# Shaping a minibinder against a Desulfurococcaceae nucleotidyltransferase domain

The starting design is an 80-residue minibinder whose four helices gather around an N-terminal helix of the target, a nucleotidyltransferase domain-containing protein from Desulfurococcaceae.

Target sequence: MLSRNFGKWLSRKLYVLKNWYNIASDVASILKKTIPNIEVYVFGSVIENKVSGASDVDILVVIPEDYDEFKTYLVLSKTLEDELGSTAYIIDLHVIHKSRLTMPPYKWWLKKSRRIL

Starting design: MSPAQRAIIENVARELGVSVDTVIDFIKGLLPPDGSMPLRETLAYLERLEAELPPGLSDDEYDRLMNAKVKAARERIAAQ

This is the structural model for those sequences.
């Protein structure tokens, strides 16, 4: 039998996905304090209004060339977990250098994206 | 759908200002993303996953573990 905790989990998850713009704005504010001169985009199902229970908030972060993509991904992921708690689990973070924006798959993702920062 | 399950769904819909059908569609997308699993079967699966969780979890702990359980279950279903 499902508990009250299930209902609360469901409400939090659906709330984040319905309010993806405000969530992404908070994420961008957090991340820019950690890494300078970043660009932030949202793409995927939330932009296309195709949100289901399997959906994430897909966030693309463009970082300066002097930062390592994987090490920065780890730092930013930890920062989001610390700041947002379980909400960070609904965010699918992608960290790249600007030169990769013209390459698949990012080139295709940007066609239906919204720039946040 | 049991009366207890319906009460949970109706409460979520009320809290978020969305229709009951919206919440049902969201639930149906938790496992196979295409919603192909019937609602009754989806809810039964989620009950089994929740039953595997330890008691006394905080909201954050519950969400982390339940999200992980659902993701793993989705992967298992996709592999079949």
């Amino acid at each position: 039998m499902l508990s009250r905790n299930f209902g609360k989990w469901l409400s939090r998850k659906l709330y984040v996905l319905k309010n993806w713009y405000n969530i992404a704005s908070d994420v961008a504010s957090i991340l820019k304090k950690t890494i300078p001169n970043i660009e932030v985009y949202v793409f995927g199902s939330v932009i296309e209004n195709k949100v289901s229970g399997a959906s994430d908030v897909d966030i693309l972060v463009v970082i300066p060339e002097d930062y390592d993509e994987f090490k920065t991904y780890l730092v930013l992921s930890k920062t989001l977990e610390d700041e947002l708690g379980s909400t960070a689990y609904i965010i699918d973070l992608h960290v790249i250098h600007k030169s990769r924006l013209t390459m698949p798959p990012y080139k295709w993702w940007l066609k239906k994206s919204r720039r946040i920062l | 759908m049991s009366p207890a399950q319906r009460a949970i769904i109706e409460n979520v819909a009320r809290e978020l200002g969305v229709s009951v059908d919206t919440v049902i569609d969201f639930i149906k997308g938790l496992l196979p993303p295409d919603g192909s699993m019937p609602l009754r079967e989806t809810l039964a699966y989620l009950e089994r996953l929740e039953a595997e969780l330890p008691p006394g979890l905080s909201d954050d702990e519950y969400d982390r573990l339940m999200n992980a359980k659902v993701k793993a279950a989705r992967e298992r279903i996709a592999a079949q």

Binder helix 1 runs past target L2, L10, S11 and L14. Helix 2 lies between the target helix and the target loop S52 to A54. Helix 3 meets the target's N-terminus, and helix 4 covers target F6 and W9 while forming salt bridges with K8 and R12.

All structures here are computed, and every binding outcome is a prediction drawn from a modelled interface, not a measurement. Each candidate is built on the best design so far and compared with it.

## 1. Positions 16 and 30

The first candidate combines L to V at position 16, in helix 1, with L to M at position 30, in helix 2. Binder L16 rests against target L14 and Y15, and binder L30 against W9, K13 and G53.

The pair makes no appreciable difference in silico and is not kept. V16 trades target Y15 for S11, and M30 trades K13 for L10, so the exchanges may roughly balance.

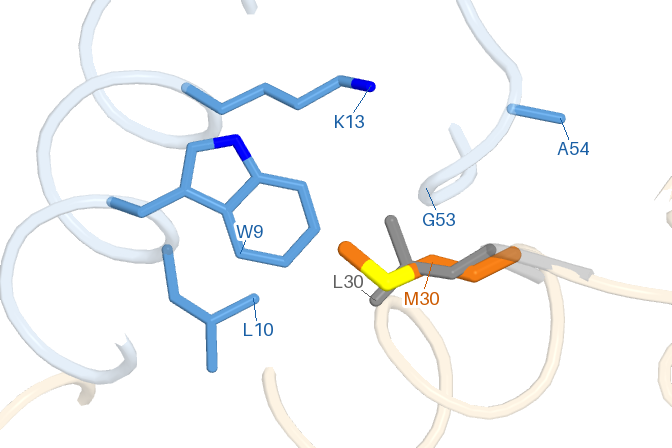
L to M at position 30 near target W9, L10, K13, G53 and A54, with the old side chain gray, the new one orange and target residues blue. These views use one predicted model apiece and draw its polar contacts as dashes; the text counts only contacts that most of the models share.

## 2. Positions 16 and 29

Next come L to Q at position 16 and G to S at position 29, in helix 2. Binder L16 touches target L14 and Y15, while binder G29 makes a backbone hydrogen bond with target A54.

This candidate outperforms the start in silico and becomes the best design so far. Q16 keeps the leucine's contacts and adds hydrogen bonds to target S11 and K18. S29 touches target S52 and bonds to the backbone of G53. Either mutation could supply the gain.

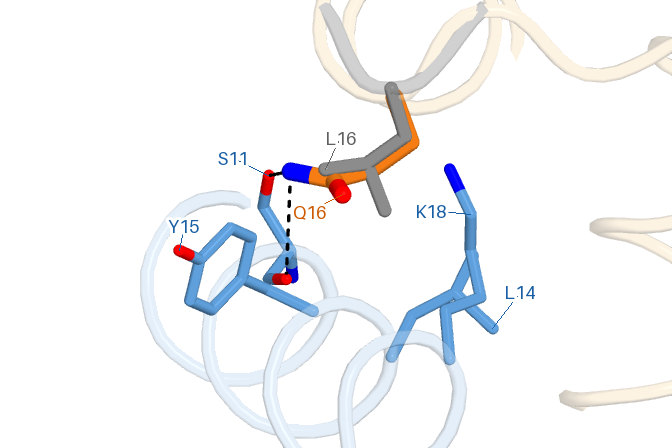
L to Q at position 16, with target S11, L14, Y15 and K18.

## 3. Position 50

The mutation is E to Y at position 50, in helix 3. The glutamate lies against target L2 and hydrogen-bonds to both the side chain and backbone of S3.

The predicted effect is negative, so glutamate stays. Y50 still bonds to target S3 but loses the backbone bond and the L2 contact. A carboxylate can accept hydrogen bonds through both oxygens, an arrangement the tyrosine probably cannot reproduce.

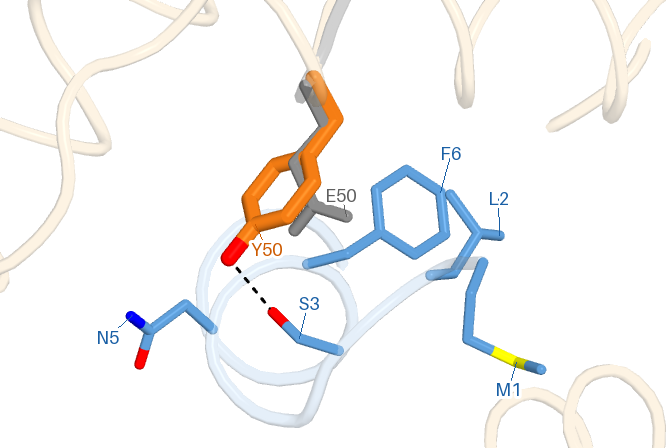
E to Y at position 50, beside target M1, L2, S3, N5 and F6.

## 4. Position 67

In helix 4, the candidate carries N to D at position 67. The asparagine touches target W9 and hydrogen-bonds to it.

Predicted binding holds level, and the mutation is not adopted. D67 keeps the hydrogen bond and gains a salt bridge with target K13. The cost of stripping water from the charges may offset their attraction.

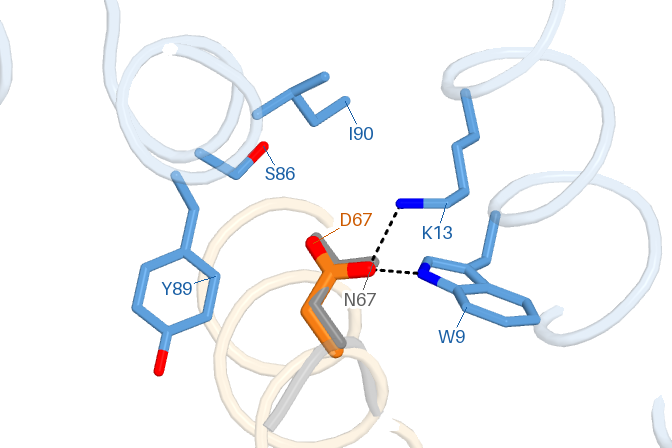
N to D at position 67, with target W9, K13, S86, Y89 and I90.

## 5. Position 29

The change is S to I at position 29, where the serine meets target S52 and the backbone of G53.

It is predicted to be severely damaging and is discarded. I29 touches only target V51, binder F26 loses S52 and G53, and binder L30 loses K13. The bulky, branched side chain seems to push helix 2 out of its close fit with the target loop.

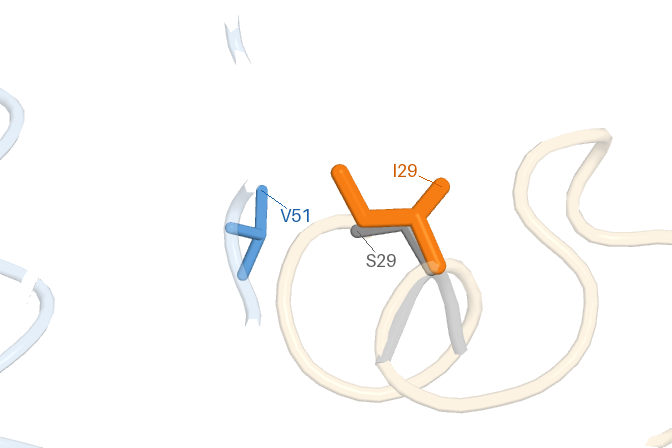
S to I at position 29 near target V51, with the old binder overlaid on the new pose.

## 6. Positions 26 and 50

Here F to L at position 26, in helix 2, accompanies E to S at position 50. Binder F26 nestles among target L10, K13, L14, L17, S52 and G53, while binder E50 engages L2 and S3.

The candidate underperforms in silico and is dropped. L26 reaches only target L10, L14 and V51, and S50 just grazes S3. Both sites lose contacts, so either could be responsible.

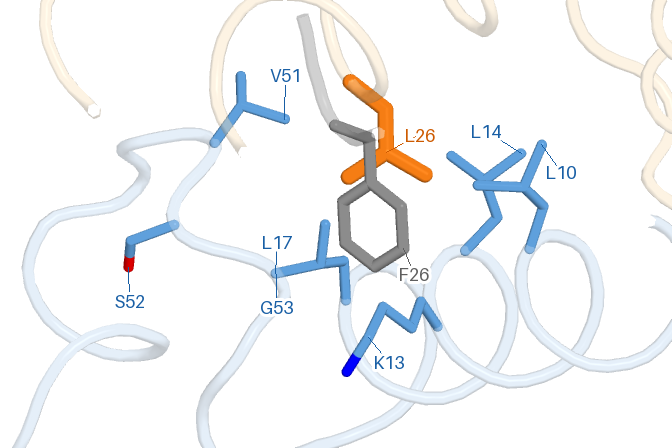
F to L at position 26, among target L10, K13, L14, L17, V51, S52 and G53.

## 7. Position 50

Now E to S at position 50 comes alone, replacing the glutamate that bonds to target S3 and touches L2.

This version is predicted to bind worse and is set aside. Serine appears too short to make those hydrogen bonds. Since this mutation carries a penalty by itself, the cost of leucine at binder position 26 remains uncertain.

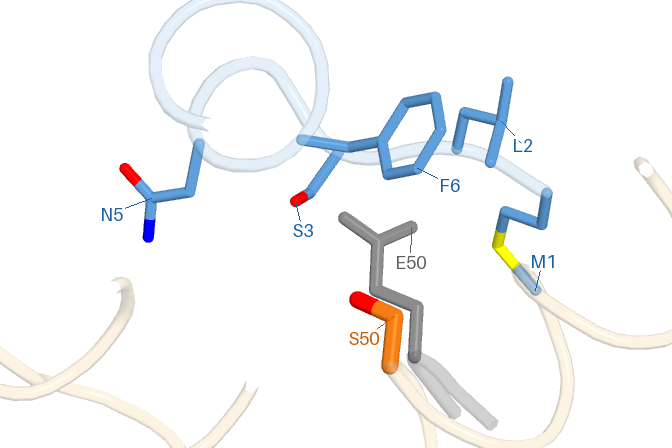
E to S at position 50, beside target M1, L2, S3, N5 and F6.

## 8. Position 43

Helix 3 receives L to I at position 43, where the leucine only brushes target L2.

The prediction is essentially unchanged, and leucine remains. I43 makes fuller contact with target L2, but this small hydrophobic addition at the rim apparently counts for little.

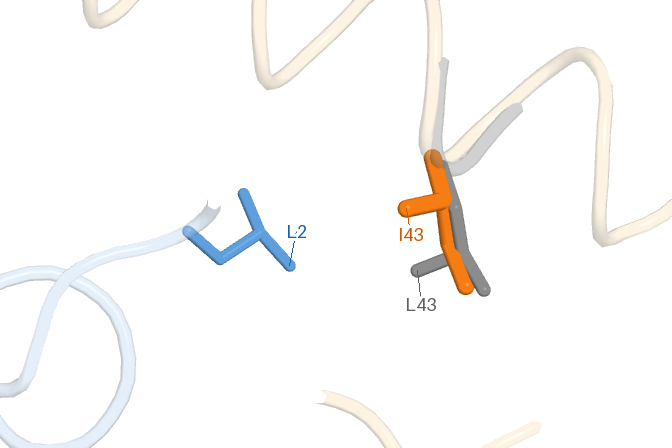
L to I at position 43, next to target L2.

## 9. Position 16

The mutation is Q to F at position 16. The glutamine hydrogen-bonds to target S11 and K18 and lies along L14 and Y15.

Phenylalanine is predicted to be tolerated, without displacing the best design so far. It covers the same target residues with no hydrogen bonds, while binder V12 loses its contacts. Added nonpolar surface may compensate, or the bonds may contribute little.

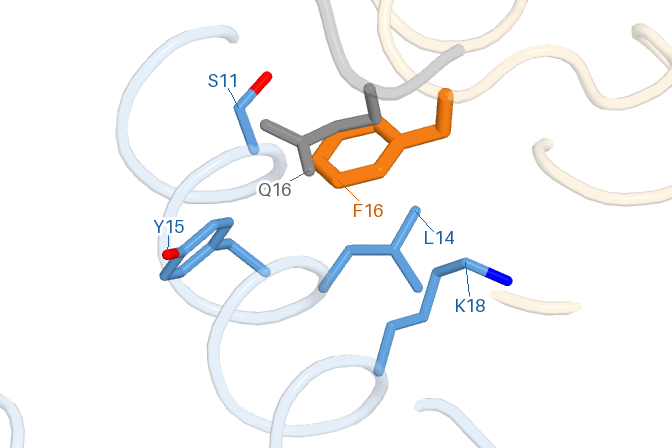
Q to F at position 16, with target S11, L14, Y15 and K18.

## 10. Position 30

This candidate has L to F at position 30, where leucine sits against target W9, K13 and G53.

It underperforms in silico and is not retained. F30 keeps those partners and adds target L10, so the contacts do not explain the loss. A rigid ring may crowd a space that accommodates leucine or flexible methionine.

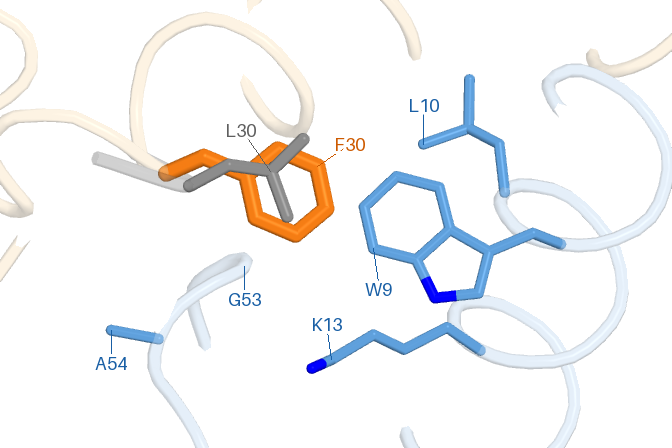
L to F at position 30, with target W9, L10, K13, G53 and A54.

## 11. Position 67

The substitution is N to T at position 67, whose asparagine both touches and hydrogen-bonds to target W9.

The predicted effect is positive, making this the best design so far. T67 preserves the hydrogen bond and gains no new partner, leaving the improvement unexplained by contacts. Possibly a compact, neutral side chain makes that bond at less cost than asparagine or aspartate.

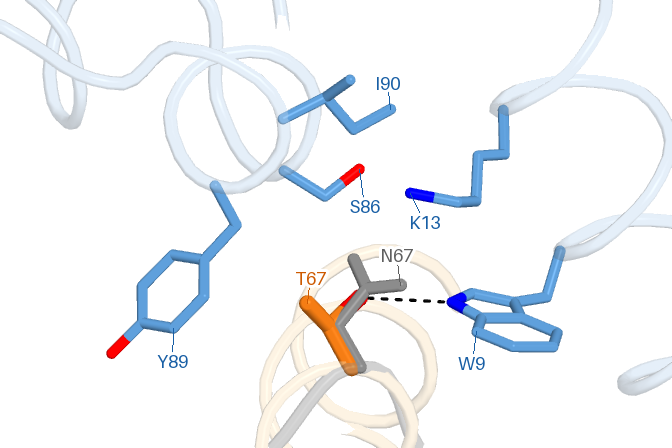
N to T at position 67, with target W9, K13, S86, Y89 and I90.

## 12. Position 32

The loop after helix 2 receives P to L at position 32. The proline has no persistent contact with the target.

The mutation is predicted to be advantageous and is carried forward. L32 has no lasting target contact either, so any benefit is presumably indirect, perhaps through the shape of the loop or the binder's own packing.

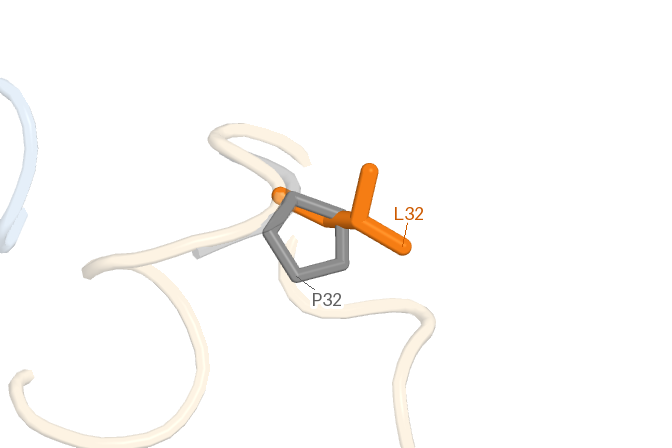
P to L at position 32, with no target residue near enough to draw.

## 13. Positions 26 and 47

The candidate joins F to D at position 26 with E to D at position 47, in helix 3. Binder F26 fills the space between the target's helix and loop, and binder E47 touches target M1 and L2.

It is predicted to bind far worse and is abandoned. D47 adds hydrogen bonds to the backbone of target M1 and L2, but D26 retains only L14. A short, charged group in a leucine-lined site is the likelier cause, though the pair alone cannot establish that.

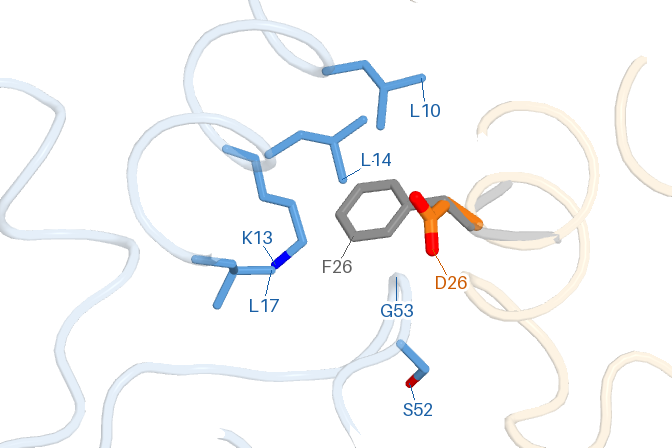
F to D at position 26, among target L10, K13, L14, L17, S52 and G53.

## 14. Position 64

In helix 4, the mutation is R to F at position 64, where arginine leans on target Y89.

The predicted effect is neutral, and arginine stays. F64 meets the same tyrosine, suggesting that either flat group serves at this edge.

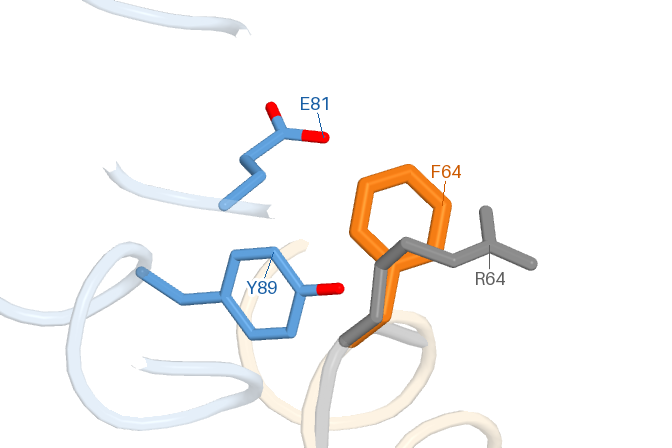
R to F at position 64, near target E81 and Y89.

## 15. Position 59

Near the start of helix 4 comes D to I at position 59. The aspartate forms a salt bridge with target K8.

The candidate performs about equally in silico and is not taken up. I59 replaces the bridge with nonpolar contact against target N5 and K8, which is apparently worth about as much.

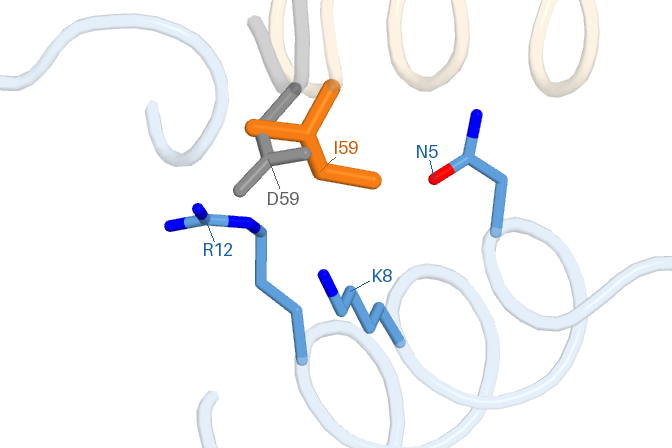
D to I at position 59, with target N5, K8 and R12.

## 16. Position 47

This time E to D at position 47 stands alone, shortening the side chain that lies against target M1 and L2.

It is predicted to be tolerated but is not kept. D47 again bonds to the backbone of both target residues, to no evident advantage. This points to aspartate at binder position 26 as the source of the large loss in candidate 13.

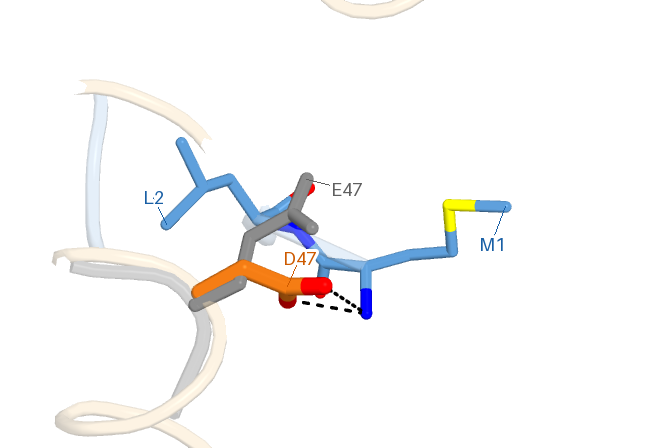
E to D at position 47, beside target M1 and L2.

## 17. Positions 16 and 66

The mutations are Q to I at position 16 and M to L at position 66, in helix 4. Binder Q16 bonds to target S11 and K18, and binder M66 rests on target F6 and W9.

Predicted binding scarcely moves, and neither is adopted. I16 touches target S11, L14 and Y15 without hydrogen bonds, while L66 keeps both aromatic partners. The glutamine's bonds again look replaceable.

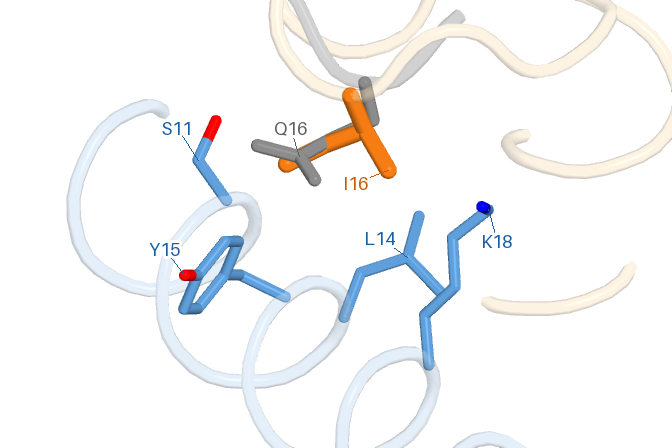
Q to I at position 16, with target S11, L14, Y15 and K18.

## 18. Position 60

The candidate carries D to P at position 60, where aspartate makes only glancing contact with target G85, S86 and Y89.

The result is a tie in silico, so aspartate remains. P60 skims target S86 and Y89. Proline is often accommodated in a helix's first turn, and there is little contact here to lose.

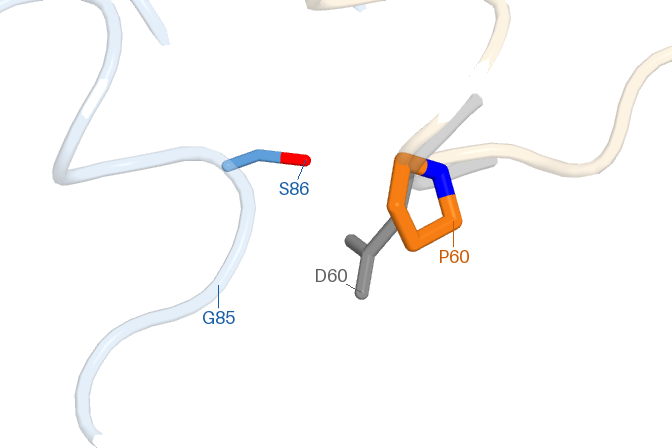
D to P at position 60, near target G85 and S86.

## The final design and what the target favors

The best design overall is candidate 12. It carries L to Q at position 16, G to S at position 29, P to L at position 32 and N to T at position 67. It is predicted to bind far better than the start, and its interface is modelled with confidence.

Final design: MSPAQRAIIENVAREQGVSVDTVIDFIKSLLLPDGSMPLRETLAYLERLEAELPPGLSDDEYDRLMTAKVKAARERIAAQ

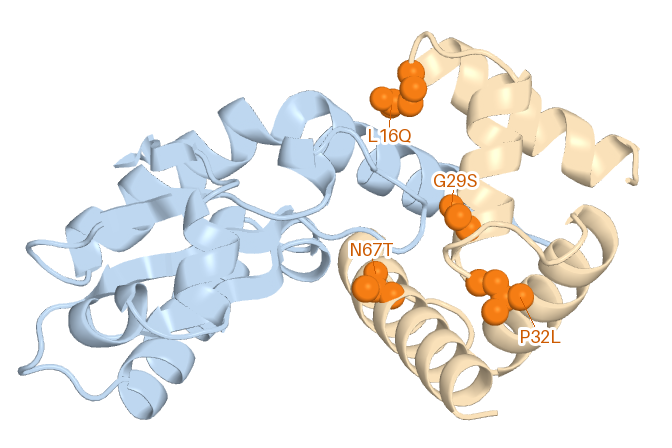
The final complex, with the target pale blue, the binder pale orange and side chains that differ from the start as orange spheres.

The predictions favor a close fit of binder helix 2 between the target's helix and loop. That means a large hydrophobic residue such as phenylalanine at position 26, a small one such as serine at 29, and leucine at 30. They also favor glutamate at 50 to hydrogen-bond with target S3, threonine at 67 to bond with target W9, and leucine over proline at 32. Binder Y62 and D63 make extensive contact with the target but remain untested.

Binder positions 16, 43, 47, 59, 60, 64 and 66 accept the alternatives tried, and an added hydrogen bond or salt bridge does not reliably improve predicted binding. The changes to avoid, according to the predictions, are aspartate at 26, branched bulk at 29, an aromatic ring at 30, and replacements at 50 that give up the bond to the target backbone.